# Redesigning a minibinder for a DUF2147 protein, one side chain at a time

The target is a DUF2147 domain-containing protein from Alphaproteobacteria.

Target sequence: MKSCILLFSAMACVLQFTSDAIAGTTEPLDQRIRAAIALEGIAEPGIGDALCEADSRCEIISDHKLGVNVTVDRRGEGPNGGSRLTVICPEDCSFASGRSTANFRSQREFDLFSGVHNQVEILPVLTPRTAIGKIFLIIE

Starting minibinder sequence: MSREERRRLFERAFSALQRRYRRLLRRLARRERRRNGSGRLSRRSRRALFNFFSDAMRALDKAYRSGNFEPFLAEFEAPD

Predicted complex (target, then binder):
């Protein structure tokens, strides 16, 4: 039997387990992510929460009755990278970019606009679009 | 404040927000039923609910970030 692998009575065994504990603390932590989505045409907001494992994609709101989905993708999170937020609305909707996916790190409020546009119809900066909804995130 | 205590306060606060939102929704629906015979919400009522929820969530996020839930709970746990 390995003398110290199964117990703690000696300092040498403690040092080995300390190394394993240190390695464990370098792993990204799971996050509890809560979300709410409010849309102008829907009386009750969609609400959800999930414990999102590191490096995973998790659905925070999945409401088939409302036709709403809010998903956070944590894959590829790094010191300089962020997460991605994806939305599905009953009618097409988009973030300010015109896309249904937004990168974020510290942002927790996301305006939603009618329609999905992949690019090019740039509104003049002096004519702001009116939001039809909003997503809120609260991340532990 | 510990992480666990902050989590418990957040859950309490969020529940209070949800209850108050539902009360407002029911009140507005009753008003519309009296006025129109239908519980369907007007555009004005839906806008009011959206604005209430948006402001409330912003306040809740502020409470969570600061760890000071007292002002939020005092407002949102108050009786009607």
């Amino acid at each position: 039997m390995k003398s110290c692998i199964l117990l703690f009575s000696a300092m040498a065994c403690v040092l080995q387990f300390t190394s394993d504990a240190i390695a464990g603390t370098t792993e990204p932590l799971d996050q509890r992510i809560r979300a709410a989505i409010a849309l102008e045409g829907i009386a009750e907001p969609g609400i959800g929460d999930a414990l999102c494992e590191a490096d995973s994609r998790c659905e925070i709101i999945s409401d088939h009755k409302l036709g709403v989905n809010v998903t956070v993708d944590r894959r590829g999170e790094g010191p300089n990278g962020g997460s991605r937020l994806t939305v599905i609305c009953p009618e097409d909707c988009s973030f300010a970019s015109g896309r249904s996916t937004a990168n974020f790190r510290s942002q927790r409020e996301f305006d939603l606009f009618s329609g999905v546009h992949n690019q090019v119809e740039i509104l003049p900066v002096l004519t702001p679009r009116t939001a039809i909804g909003k997503i809120f995130l609260i991340i532990e | 404040m510990s992480r666990e205590e902050r989590r418990r306060l957040f859950e309490r606060a969020f529940s209070a927000l949800q209850r108050r939102y539902r009360r407002l929704l029911r009140r507005l629906a009753r008003r519309e039923r009296r006025r129109n015979g239908s519980g369907r919400l007007s555009r004005r009522s839906r806008r009011a609910l959206f604005n209430f929820f948006s402001d409330a969530m912003r306040a809740l996020d502020k409470a969570y970030r600061s760890g000071n839930f007292e002002p939020f709970l005092a407002e949102f746990e108050a009786p009607d």

Every structure and binding outcome described here is a computational prediction, not a measurement.

## 1. What happens when histidine replaces Tyr21?

Y21H changes a tyrosine in the binder's first helix that hydrogen-bonds to the backbone of target Ala43 and rests against Glu44 and Pro45 in the same loop. The mutant scores far above the starting design and becomes the baseline.

His21 only grazes those loop residues. Elsewhere, binder Arg46 trades its hydrogen bond to the target's Glu40 backbone for contact with Gly41, and binder Leu60 leaves target Ile138. A smaller ring may let the binder settle more comfortably beside the loop.

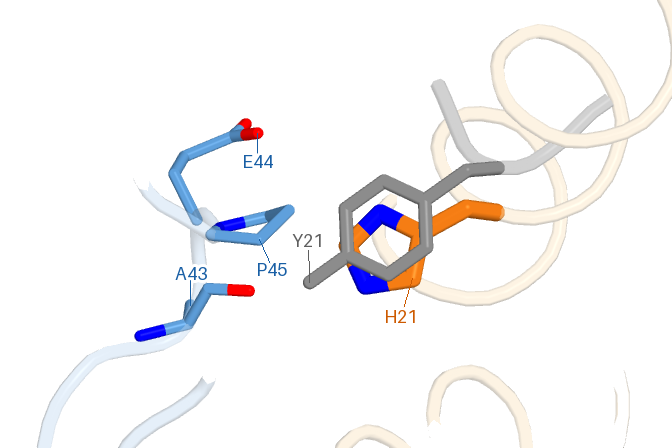
Y21H beside target Ala43, Glu44 and Pro45, with the old side chain in gray, the new one in orange and target residues in blue. Here and below, any dashes link polar atoms that lie close in one sampled model; the text follows the consensus of the predictions, so the two can differ.

## 2. Can leucine stand in for Tyr64?

Tyr64, in the binder's second helix, leans on Ile138 in a target strand. With Y64L, the design scores below the baseline, so the tyrosine stays.

Leu64 still meets Ile138, and contacts appear between binder Phe53 and target Phe136 and between binder Arg58 and target Glu109. None of this explains the drop, though a broad ring may cover the strand better than a branched chain.

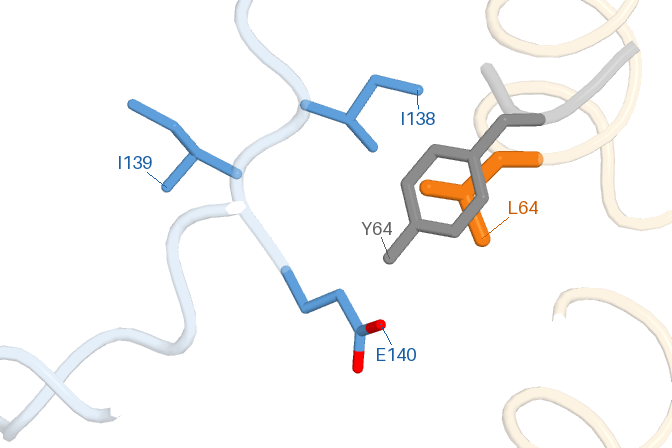
Y64L with target Ile138, Ile139 and Glu140.

## 3. How does phenylalanine compare with His21?

H21F puts a larger, nonpolar ring where the binder's histidine brushes target Ala43, Glu44 and Pro45. The result scores far below the baseline.

Phe21 presses against all three, and binder Phe53 gains contact with target Phe136. Binder Arg46 leaves target Gly41 and returns to the Glu40 backbone, as it sat with Tyr21. Since both six-membered rings produce this arrangement and both trail histidine, the loop seems to prefer a smaller neighbor.

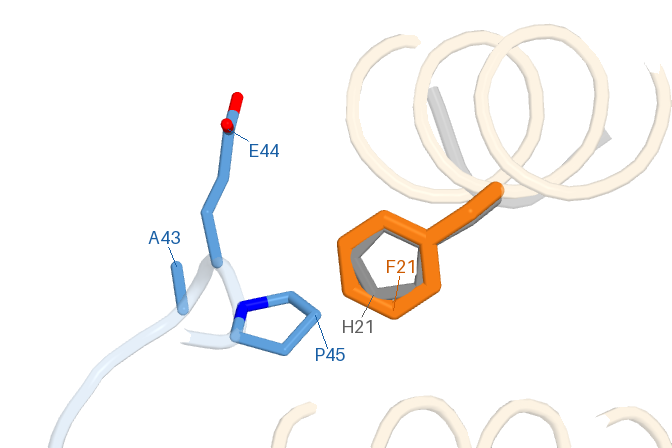
H21F next to target Ala43, Glu44 and Pro45.

## 4. Does the length of Gln18 matter?

In the baseline, Gln18 in the binder's first helix makes only glancing contact with target Ile47. Q18N keeps the amide and shortens the side chain by one carbon. This mutant scores below the baseline and is dropped.

Asn18 skims Ile47 too, so the contacts offer no explanation. One possibility is that asparagine, a poorer helix former than glutamine, makes the helix less stable.

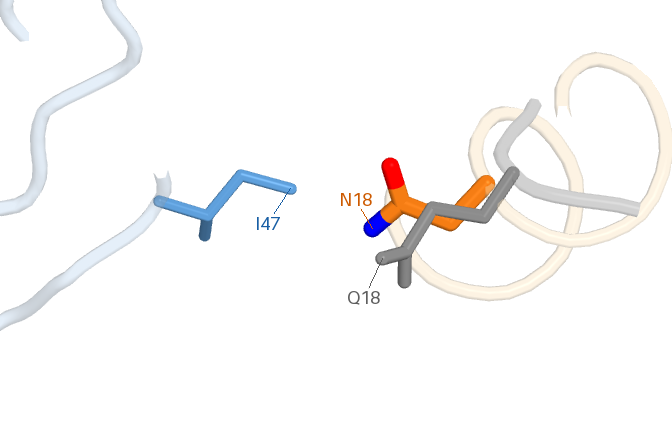
Q18N alongside target Ile47.

## 5. What does tyrosine do in place of Arg47?

R47Y replaces an arginine in the binder's second helix that lies against Glu40, in a target loop, and forms a salt bridge with it. The design scores far below the baseline.

Tyr47 still lies against Glu40 and hydrogen-bonds to it, while binder Arg46 loses touch with target Gly41. The likely lesson is that this acidic residue is better served by a positive charge than by a neutral hydroxyl.

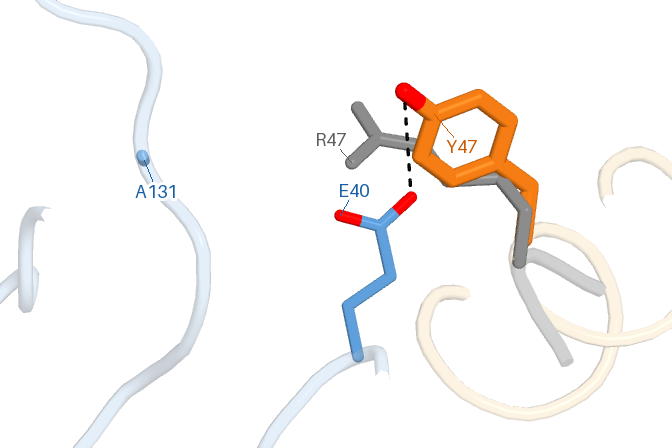
R47Y with target Glu40 and Ala131.

## 6. How does tryptophan fare at position 58?

Arg58, on the binder's second helix, has mixed surroundings: it forms a salt bridge with target Glu109 but sits near the target's positively charged Lys134. R58W swaps it for a bulky, neutral ring system. The mutant scores far below the baseline.

The prediction cannot place this binder reliably, so there are no new contacts to interpret. Losing the salt bridge is a plausible cause, and the added bulk may contribute.

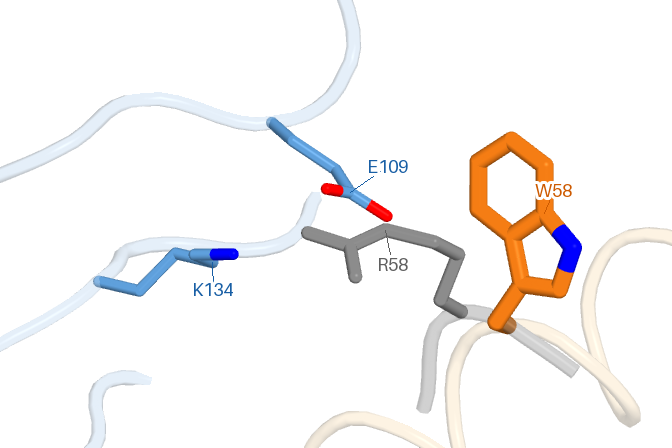
The R58W change, with target Glu109 and Lys134.

## 7. Is isoleucine interchangeable with Leu49?

L49I moves the branch point of a side chain in the binder's second helix that only just reaches target Ala43. It scores far below the baseline.

Ile49 makes the same faint contact, which leaves the large drop unexplained at the interface. Isoleucine branches right beside the backbone, so it might disturb the helix here or the way the binder's helices fit together.

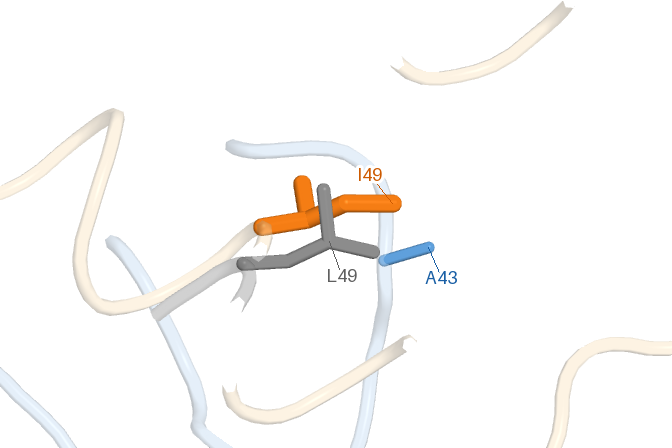
L49I near target Ala43.

## 8. What if Arg58 becomes asparagine?

R58N puts a small, neutral amide in place of the binder arginine that pairs with target Glu109 and lies near target Lys134. This design scores far below the baseline.

Asn58 hardly reaches target Glu109 and Phe136. Binder His21 gains firmer contact with target Pro45, but binder Asp61 now sits close to Glu109, acid beside acid. A large and a small neutral residue both do badly at position 58, which suggests that the salt bridge outweighs any repulsion from Lys134.

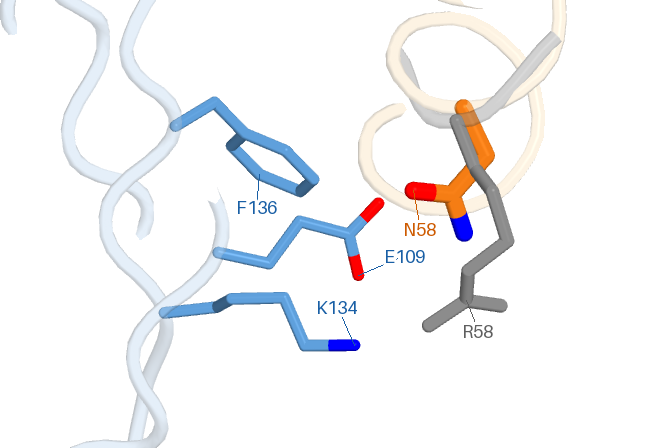
R58N among target Glu109, Lys134 and Phe136.

## 9. What comes of trading Ser54 for valine?

Ser54, in the binder's second helix, lightly touches Lys134 and Phe136 on a target strand. S54V makes it slightly larger and nonpolar. The mutant scores above the baseline and takes its place, carrying both Y21H and S54V forward.

Val54 sits snugly against both target residues, and binder Arg58 now lies along its salt-bridge partner, target Glu109. Valine probably fills space that serine leaves open, offering methyl groups to the phenyl ring and the lysine's hydrocarbon stem.

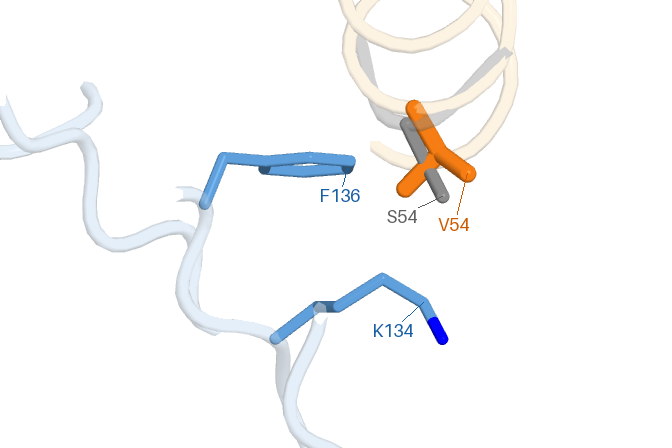
S54V facing target Lys134 and Phe136.

## 10. Does histidine at position 22 make a difference?

Arg22, in the binder's first helix, forms a salt bridge with target Glu44 in the starting design but has no consistent partner in the current baseline. R22H scores about level with that baseline and is not adopted.

His22 finds no lasting contact either. With neither side chain engaging the target, the swap probably has little to alter.

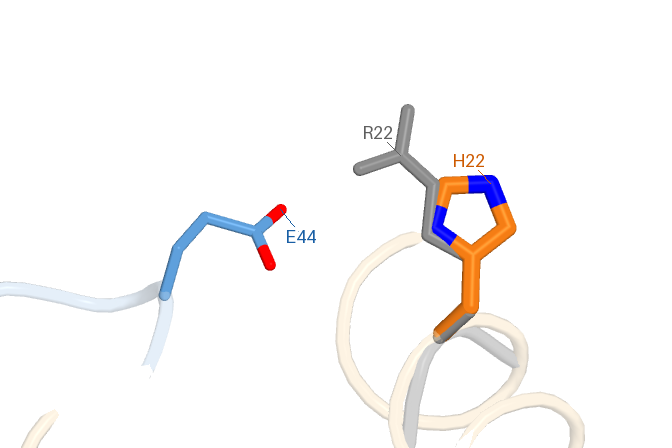
R22H shown with target Glu44.

## 11. Can valine take over from Phe50?

Phe50 reaches from the binder's second helix to target Ala38, Glu40 and Gly133. F50V keeps the position hydrophobic but removes the ring. The mutant scores far below the baseline.

Val50 contacts target Ala38, Leu39 and Glu40 but not Gly133. Binder Arg43 gains a salt bridge to Glu40, while binder Arg46 parts from target Gly41. Alanine and glycine leave room on the target surface, and it probably takes a large side chain to span them.

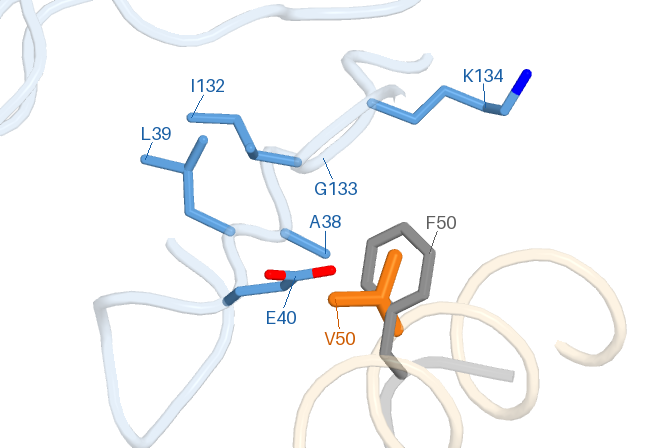
F50V with target Ala38, Leu39, Glu40, Ile132, Gly133 and Lys134.

## 12. How does a polar side chain behave at position 50?

F50N offers an amide where the binder's phenyl ring covers target Ala38, Glu40 and Gly133. The outcome is a score far below the baseline.

Asn50 keeps only the Glu40 contact. Binder Arg47 also loses its salt bridge to Glu40, and binder Arg46 comes away from target Gly41. A short polar group appears unable to cover this patch, and its neighbors seem to loosen along with it.

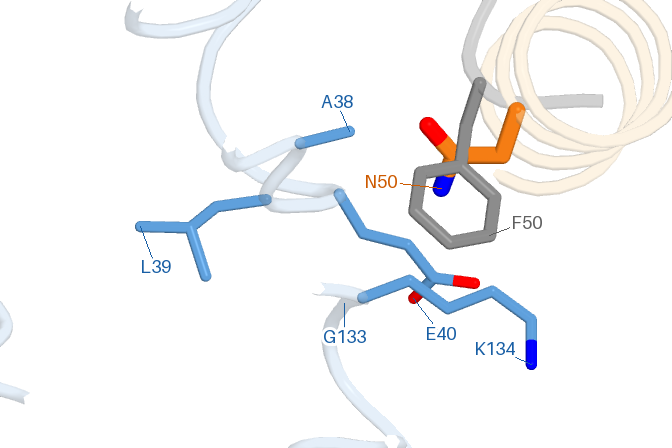
F50N with target Ala38, Leu39, Glu40, Gly133 and Lys134.

## 13. How much does the charge on Glu11 count?

E11Q neutralizes a glutamate in the binder's first helix that forms a salt bridge with Arg34 on a target strand. The score is essentially unchanged, and the baseline keeps Glu11.

Gln11 has no persistent contact with the target, so the bridge disappears at little apparent cost. Salt bridges open to water often contribute little, which may be the case here.

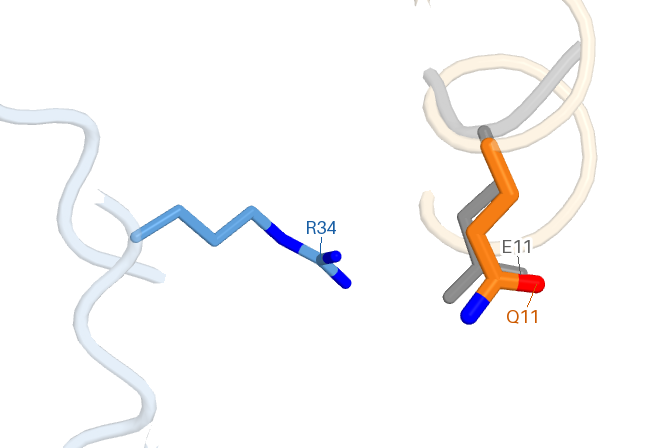
E11Q opposite target Arg34.

## 14. What does proline do in place of Phe50?

F50P exchanges the binder ring that contacts target Ala38, Glu40 and Gly133 for a small ring tied into the backbone. This mutant scores far below the baseline.

Pro50 holds on to Ala38 alone, and contacts shift widely. Binder Phe53 moves from target Ala38 to Ile47, binder Leu25 and Met57 meet target Glu44 and Ala36 respectively, and binder Arg7 draws away from target Arg32 and Arg34. As with valine and asparagine, the missing aromatic surface is the likely problem, perhaps compounded by a distorted helix.

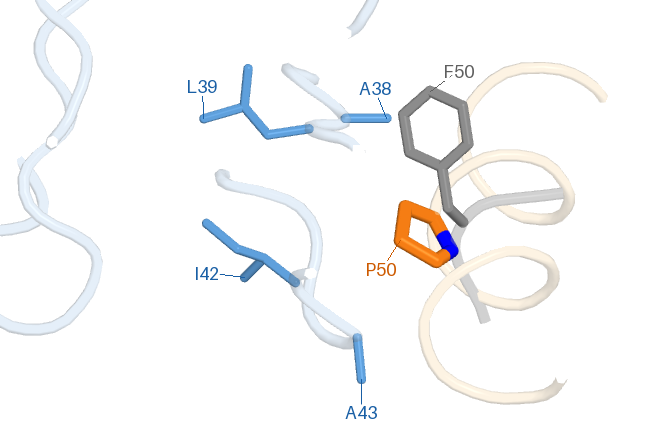
F50P with the old binder laid onto the new pose, beside target Ala38, Leu39, Ile42 and Ala43.

## 15. And what does proline do in place of Arg22?

R22P alters a residue in the binder's first helix that has no regular contact with the target. The design scores far below the baseline.

Pro22 does not engage the target either. Binder Arg7 and Gln18 settle against target Glu140 and Ile47 respectively, while binder Arg58 fits less closely against target Glu109. Because histidine is tolerated here, the cause probably lies in the backbone: proline lacks the amide hydrogen that helical hydrogen bonding needs.

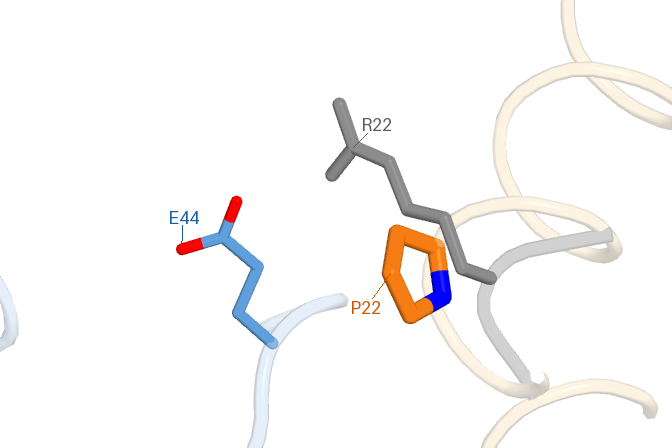
R22P shown with target Glu44.

## 16. What follows when Arg65 becomes methionine?

Arg65, near the end of the binder's second helix, sits close to another positive charge, Arg108 in a target loop. R65M substitutes a flexible, uncharged chain. Mutant and baseline score about the same, so the arginine remains.

Met65 rests on Arg108, binder Asp61 forms a salt bridge with that same residue, and binder Tyr64 gains contact with target Glu140. These look helpful, but the level result suggests that this edge of the interface has little influence.

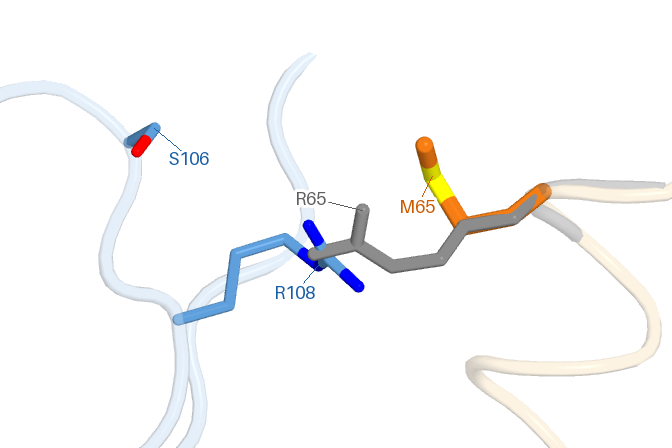
R65M near target Ser106 and Arg108.

## 17. How does serine compare with Arg7?

Arg7, in the binder's first helix, forms a salt bridge with target Glu140 while lying near the target's positive Arg32 and Arg34. R7S removes both the attraction and the repulsion. It scores on a par with the baseline and is not carried forward.

Ser7 hydrogen-bonds to Arg34 and Glu140. Binder Glu11 gains a salt bridge with target Arg32, and binder Asp61 meets target Ile138. The gains and losses may simply cancel.

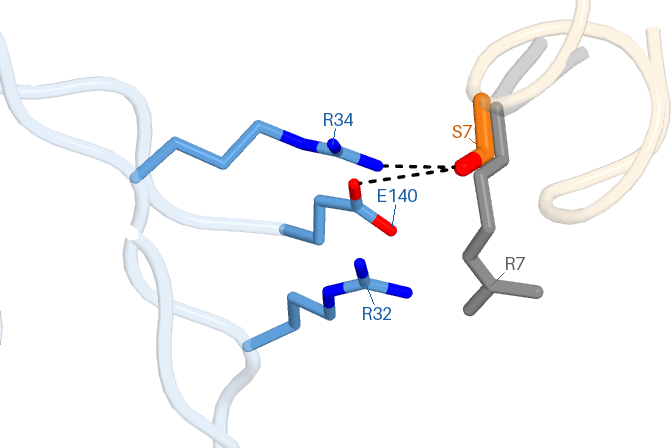
R7S among target Arg32, Arg34 and Glu140.

## What this target wants from a binder

The best design carries Y21H and S54V. It scores far above the starting design, and its interface is predicted with confidence.

Final sequence: MSREERRRLFERAFSALQRRHRRLLRRLARRERRRNGSGRLSRRSRRALFNFFVDAMRALDKAYRSGNFEPFLAEFEAPD

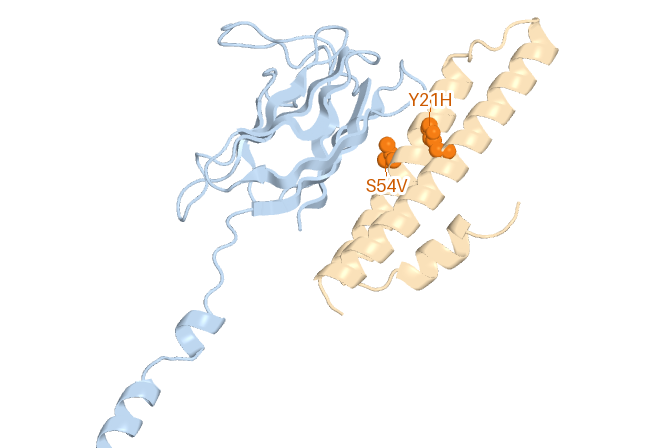
The whole final complex, with the target in pale blue, the binder in pale orange and the side chains changed by Y21H and S54V as orange spheres.

The predictions favor a hydrophobic face on the binder's second helix, laid across the target's strands. Binder position 50 does best with a large aromatic ring over target Ala38 and Gly133, and position 54 with a compact nonpolar group against target Lys134 and Phe136. At position 64, tyrosine is preferred to leucine beside target Ile138. Binder Phe10, Phe14, Phe53 and Met57 complete the modelled hydrophobic surface, though no mutant tests them.

Positive charge is favored at binder Arg47 and Arg58, which pair with target Glu40 and Glu109. The charges at binder positions 7, 11, 22 and 65 appear less important, since each can be removed on its own with little effect. Beside the target loop from Ala43 to Pro45, the predictions strongly prefer histidine at binder position 21, even though larger rings make more contact.

For predicted binding, the changes to avoid are shrinking Phe50, neutralizing Arg47 or Arg58, and putting tyrosine or phenylalanine at position 21. Binder residues that scarcely meet the target need care too: the predictions favor keeping Gln18 and Leu49, and keeping proline out of the helices.